# Designing a nanobody against protein yciE

The target is protein yciE from Halomonas sp. FME63, possibly just one domain of it.

Target sequence: MKGSIACYAFEHFEIANYKALIQTAESAGHTGVAQVCKEILQEEIAMADWLADHLESTATQFLHRADDDDQRAKR

Starting nanobody, numbered sequentially along the chain: QVQLQESGGGLEQPGGSLRLSCATSGVSLKVRGMGWYRQAPGKQRELVATFIRRDDTLYADFVEGRFTISRDNAKNTVYLQMNGLRPEDTAVYYCHAIASRSDSPELEHYWGQGTQVTVSS

Here is the predicted structure of the unmutated complex.
Amino acid sequence: MKGSIACYAFEHFEIANYKALIQTAESAGHTGVAQVCKEILQEEIAMADWLADHLESTATQFLHRADDDDQRAKR
Amino acid sequence: QVQLQESGGGLEQPGGSLRLSCATSGVSLKVRGMGWYRQAPGKQRELVATFIRRDDTLYADFVEGRFTISRDNAKNTVYLQMNGLRPEDTAVYYCHAIASRSDSPELEHYWGQGTQVTVSS
């Protein structure tokens, strides 16, 4: 759970970085740099989307175990 | 495996319009991003527009508001509406998808065969 959250937070930090780099590159007229940054941003968002699905599944599994009436001491 | 099929290319006059379509099929992977790249003769392939699950769209600067990406999830199809066409838009346009397996964060890239767009001067 904690490791997945940290990875997810890091991906969003990277997303924010690339969005800022794109704005900076466009303002400076560096369209080639902006293009590369947009391609990287696409991959970062795809990775974050995968992590979100994984994180949601883990959280759902955790809640089901917490609600189980005949659950073992592991709860 | 993701299979991509483009259509809608052709010859057009400057200022004209075309609508490209890309249908996806054969998926055992989750598609996480989908869009369009283009490659003109003697140039490297470059991003034109991409549709991203959580964010709406990203466009290349050269699009300058002339192109619009959209999708129809019921048909598993992504579109590129191209208006205000210019001779420099002449290229092969490739449909592109980013997908992943549910058990791996490794991203896989898939490409269509390409559709030719020609804008005569």

All structures and outcomes here come from computational prediction, and none has been measured.

## Step 1: S102P and D103S

Both substitutions fall in the binder's CDR3, where S102 and D103 only graze target W50. Predicted affinity is essentially unchanged, so the starting design remains the reference. P102 makes a backbone hydrogen bond to W50, while S103 stays marginal. Neither original side chain seems essential.

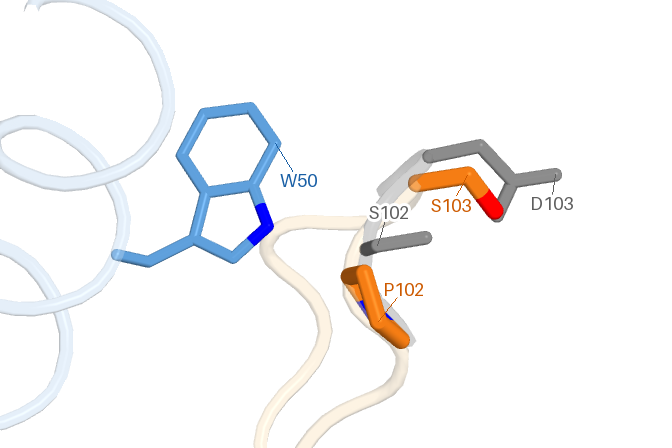
S102P and D103S near target W50, with old side chains in gray, new ones in orange and target residues in blue. Each close-up shows one of several predicted models, with close polar atoms joined by dashes; the text goes by what most predictions agree on, which may be fewer bonds.

## Step 2: K30D, S100T and S104T

Binder K30, in CDR1, forms a salt bridge with target D53. In CDR3, S100 brushes target W50 and S104 hydrogen-bonds to it through the backbone. The variant is expected to bind about as well as the reference and is not kept. D30 loses the bridge, T100 rests against W50, and T104 retains the backbone bond. The bridge may be dispensable, or its loss may be offset.

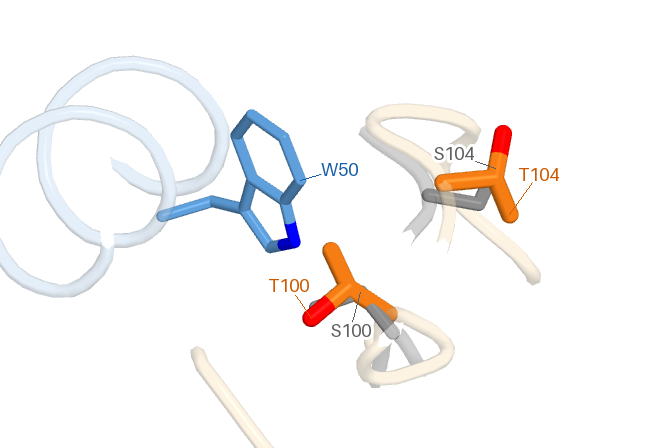
S104T and S100T beside target W50.

## Step 3: R32H, L58I and L107R

Binder R32, in CDR1, lies against target A46, D49 and W50, bonds to the D49 backbone, and forms salt bridges with D49 and D53. CDR2's L58 touches target L41, and CDR3's L107 touches target E43 and A46. Predicted affinity is lower, and the reference stands. The variant cannot be placed reliably, so its contacts are unknown. Losing arginine's charge is a plausible cause, but it is not isolated here.

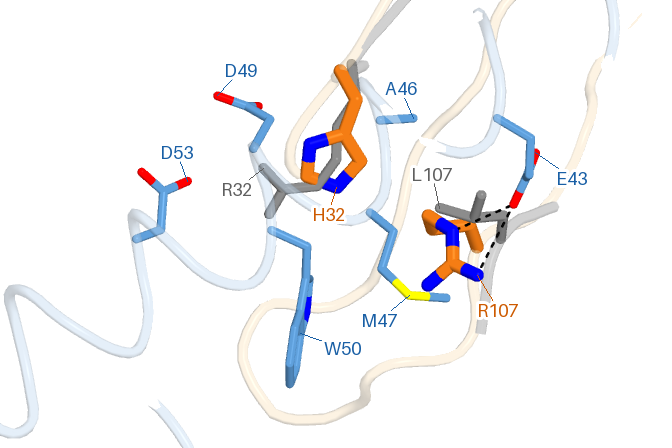
R32H and L107R with target E43, A46, M47, D49, W50 and D53.

## Step 4: I52F, S100T and E106F

In CDR2, binder I52 sits against target Q42 and I45. In CDR3, S100 skims target W50 and E106 has no lasting contact. The result is a predicted gain, and this design becomes the reference.

F52 covers the same residues, T100 leans on W50, and F106 stays off the target. Binder R54 gains a salt bridge to target D49, while binder D61 loses one to target K38. A phenyl ring may cover the helix surface better, though the credit belongs to the three substitutions together.

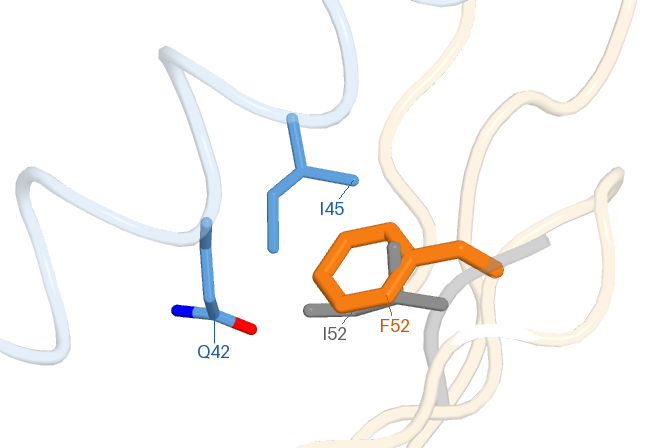
I52F against target Q42 and I45.

## Step 5: F52Y and L58G

Binder F52 contacts target Q42 and I45, and nearby L58 now rests on target K38, L41 and Q42. The pair is predicted to diminish binding and is dropped. Y52 keeps the ring's contacts, but G58 leaves the target, and binder Y59 loses its backbone hydrogen bond to K38. Glycine probably removes useful packing and loosens the strand, although the added hydroxyl at 52 may also cost something.

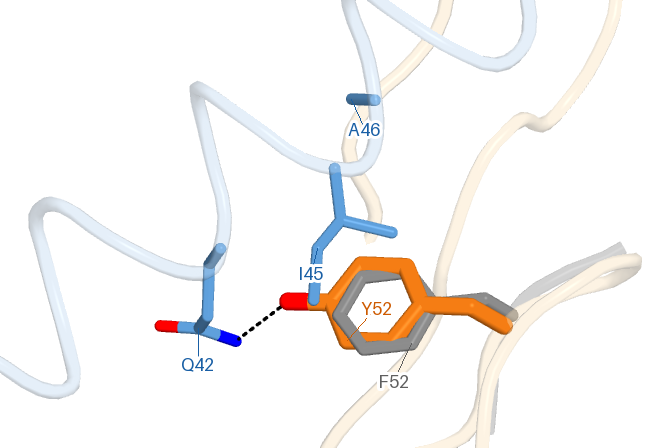
F52Y with target Q42, I45 and A46.

## Step 6: D55Y

Binder D55, in CDR2, makes no persistent contact with the target. With tyrosine here, predicted affinity is higher, and the variant takes over as the reference.

Y55 hydrogen-bonds to target H12 and lies against target I45, while binder R54 gains a bond to the backbone of target D49. Tyrosine likely suits the site because it offers a ring for nonpolar surface and a hydroxyl for a polar partner. Removing a negative charge near an acidic helix may help too.

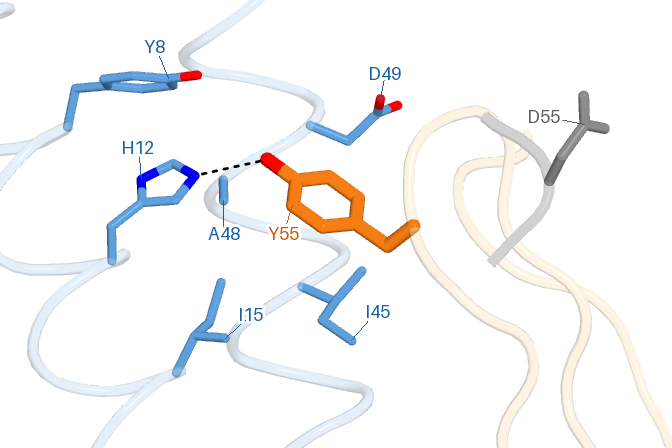
D55Y, with the old binder laid onto the new pose, among target Y8, H12, I15, I45, A48 and D49.

## Step 7: I98H, S104Y and L107I

In the binder's CDR3, I98 touches target Q42 and A46, S104 has its backbone bond to target W50, and L107 touches target E43 and A46. There is no clear predicted gain or loss, and the reference is retained. H98 keeps the same neighbors and I107 also reaches target M47, but Y104 gives up the backbone bond. Small gains and losses may cancel.

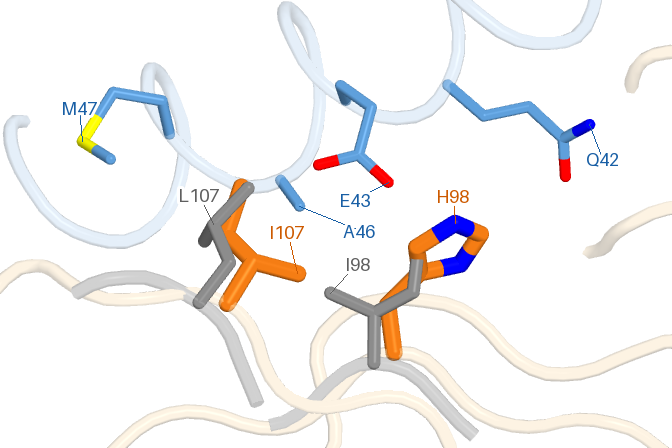
L107I and I98H with target Q42, E43, A46 and M47.

## Step 8: F52L, I98T and R101Y

Binder F52 and I98 both meet target Q42, with F52 also on I45 and I98 on A46. CDR3's R101 bonds through its backbone to target W50. The variant is expected to be a much weaker binder and is discarded. No dependable binding arrangement emerges. Shrinking both nonpolar side chains around Q42 could undermine the interface, but R101Y may equally contribute.

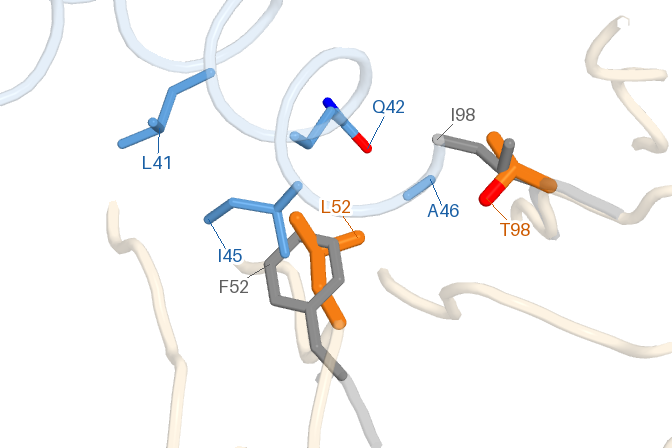
F52L and I98T with target L41, Q42, I45 and A46.

## Step 9: T50V, F52Y and Y59A

In the binder's CDR2, T50 hydrogen-bonds to target Q42, F52 covers Q42 and I45, and the Y59 backbone bonds to target K38. A large predicted loss follows, leaving the reference in place.

The binder shifts on the target. Y52 retains its neighbors, but V50 and A59 hardly reach Q42 and K38. Valine resembles threonine in shape yet lacks its hydroxyl, and alanine may support the backbone at 59 less well. Losing these anchors together could explain the movement.

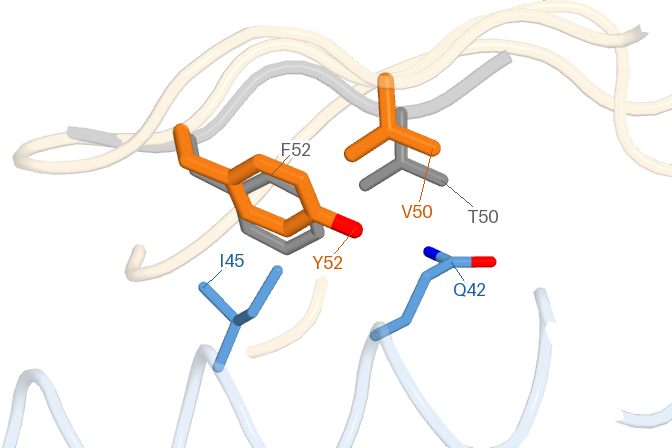
F52Y and T50V beside target Q42 and I45.

## Step 10: F52Y, S102E and D103Y

Binder F52 rests on target Q42 and I45. In CDR3, S102 now has a backbone bond to target H54, and D103 grazes target W50. Predicted affinity is lower, so none of these is kept.

Y52 again preserves its contacts, while E102 and Y103 touch the target only lightly. Backbone bonds disappear at binder positions 59, 101 and 102. Every variant with Y52 has fared worse, which casts suspicion on the hydroxyl, but other substitutions always accompany it.

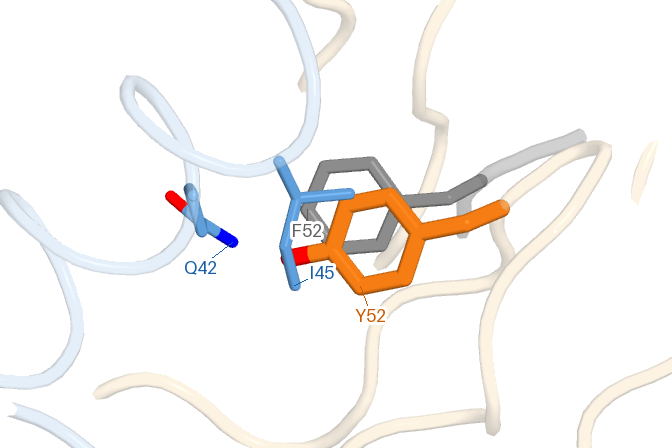
F52Y next to target Q42 and I45.

## Step 11: L58I and L107I

Binder L58 contacts target L41 and Q42, and L107 contacts target E43 and A46. Changing both to isoleucine is predicted to boost binding, making this the new reference.

I58 adds contact with target K38, I107 keeps only A46, and binder D56 gains a salt bridge to target K19. Branching closer to the backbone may improve the fit while preserving nonpolar character. Each substitution appeared earlier in a combination that brought no predicted gain, so context seems to matter and neither can take sole credit.

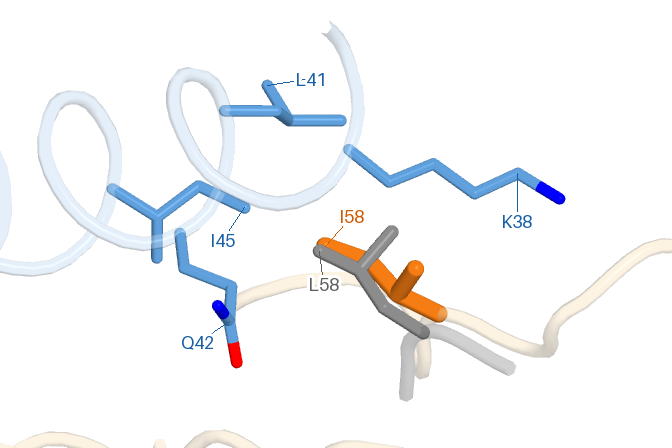
L58I with target K38, L41, Q42 and I45.

## Step 12: S102P

In this reference, the backbone of binder S102 bonds to target W50. Proline leaves predicted affinity about level and is not adopted. The backbone bond moves to target H54, and binder R54 gains a salt bridge to target E56. As in step 1, the loop appears to tolerate proline without benefiting.

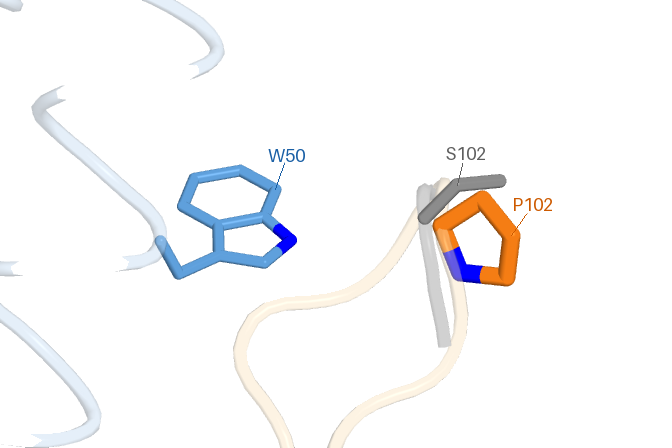
S102P near target W50.

## Step 13: R32H, S104W and I107Q

Binder R32 holds its salt bridges to target D49 and D53, S104 bonds to target W50, and I107 touches target A46. This variant is expected to be a weaker binder, and the reference stays.

H32 keeps arginine's packing partners and hydrogen-bonds to D49, but forms no salt bridge. Q107 still meets A46, W104 has no stable contact, and binder R101 loses its bond to W50. A short, mostly neutral histidine probably replaces arginine poorly, though the disturbed CDR3 may share the blame.

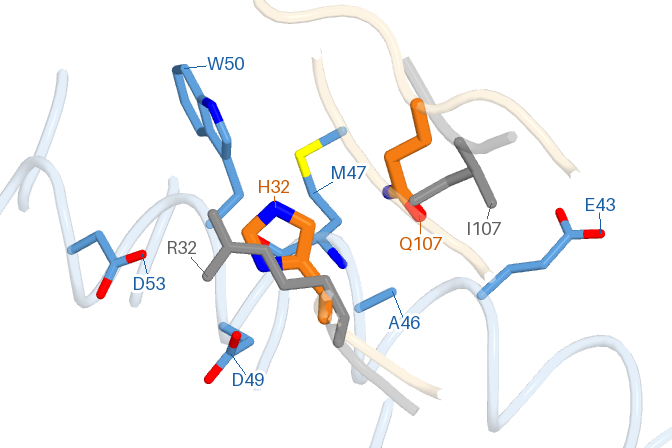
R32H and I107Q with target E43, A46, M47, D49, W50 and D53.

## Step 14: R32E

This substitution alone reverses the charge of binder R32, which pairs with target D49 and D53 and touches A46 and W50. Predicted affinity is far lower, and the variant is rejected.

E32 still touches A46 and D49, but loses W50 and brings a negative charge close to both aspartates. Attraction likely turns into repulsion. Binder K30 picks up a salt bridge to D53, which evidently does not compensate.

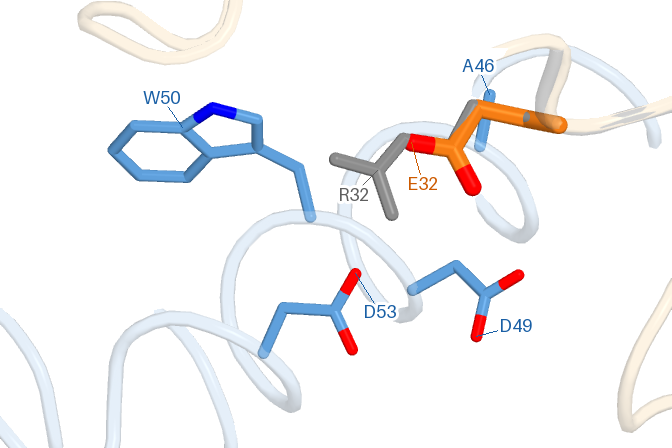
R32E facing target A46, D49, W50 and D53.

## Step 15: R32V, I98H and H109Y

Binder R32 spans target A46, D49, W50 and D53. In CDR3, I98 touches target Q42, while H109 lies against target E43 and hydrogen-bonds to it. The combination is predicted to diminish binding sharply and is not carried forward.

H98 gains a hydrogen bond to Q42, and Y109 keeps the one to E43. V32 retains only contact with A46 and D49. Valine causes no charge repulsion, so the result suggests that arginine's reach and positive charge matter in themselves, although the other substitutions may contribute.

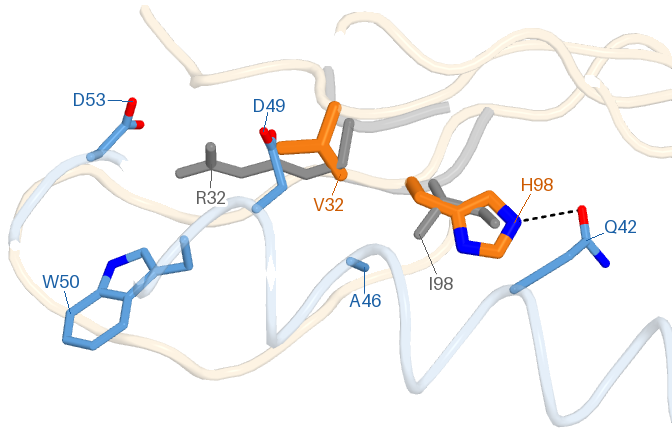
R32V and I98H with target Q42, A46, D49, W50 and D53.

## Step 16: M34V and S104N

Binder M34, in CDR1, has no regular contact with the target, and S104 bonds through its backbone to target W50. Predicted binding holds roughly steady, so the reference is unchanged. V34 remains off the interface and N104 preserves the bond. Serine, threonine and asparagine all support this bond, whereas the variants with bulky aromatics at 104 lose it.

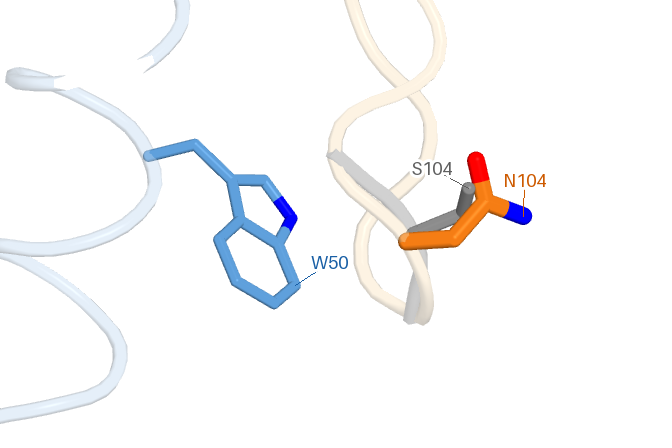
S104N beside target W50.

## Step 17: D56E

Binder D56, in CDR2, forms a salt bridge with target K19. Lengthening it to glutamate makes no appreciable difference to predicted affinity, and aspartate is retained. Binder E56 keeps the bridge, suggesting that the flexible lysine accommodates either acid.

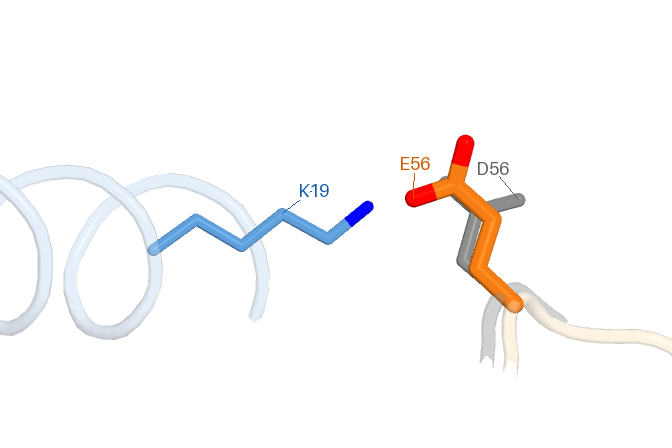
D56E with target K19.

## What the target wants from a binder

The best design is the reference from step 11, which carries I52F, D55Y, L58I, S100T, E106F and L107I. Its predicted affinity is far higher than that of the starting design, and its modelled interface is moderately confident.

Final sequence: QVQLQESGGGLEQPGGSLRLSCATSGVSLKVRGMGWYRQAPGKQRELVATFFRRYDTIYADFVEGRFTISRDNAKNTVYLQMNGLRPEDTAVYYCHAIATRSDSPFIEHYWGQGTQVTVSS

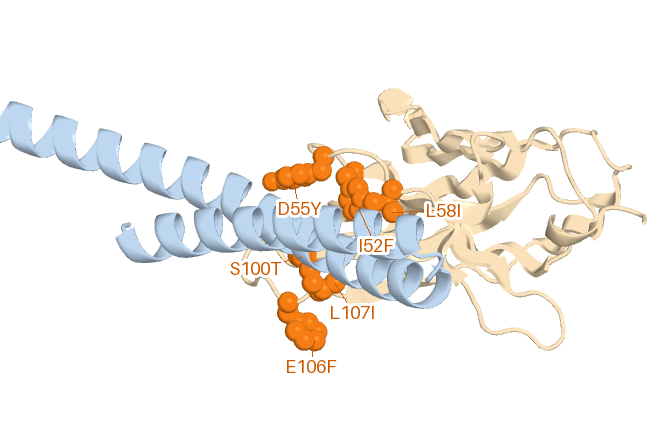
The whole final complex, with the target in pale blue, the binder in pale orange and side chains that differ from the start as orange spheres.

The predictions favor positive charge facing target D49 and D53, supplied by binder R32, R53 and R54. Every replacement of R32 comes with a predicted loss, and reversing its charge is enough for a large one.

Along the same target helix, from K38 to A46, they favor nonpolar side chains at binder F52, I58 and I107, supported mostly by combined substitutions. Target Q42 takes hydrogen bonds from binder T50 and framework Y37, and target E43 takes one from binder H109. Framework L47 and the backbone of Y59 hold the region around target K38.

Tyrosine at binder 55 is the only substitution to give a predicted gain alone. In the final model it bonds to target H12 and touches I15, I45, A48 and D49. Beside it, either acid at binder 56 pairs with target K19.

Around target W50, binder T100 and P105 provide packing, while the hydrogen bonds come from the CDR3 backbone. Small polar residues at 104 preserve that arrangement.

Above all, the predictions argue against an acid at binder 32. Less directly, they disfavor neutral residues there, tyrosine or leucine at 52, glycine at 58, and giving up T50 and Y59 together.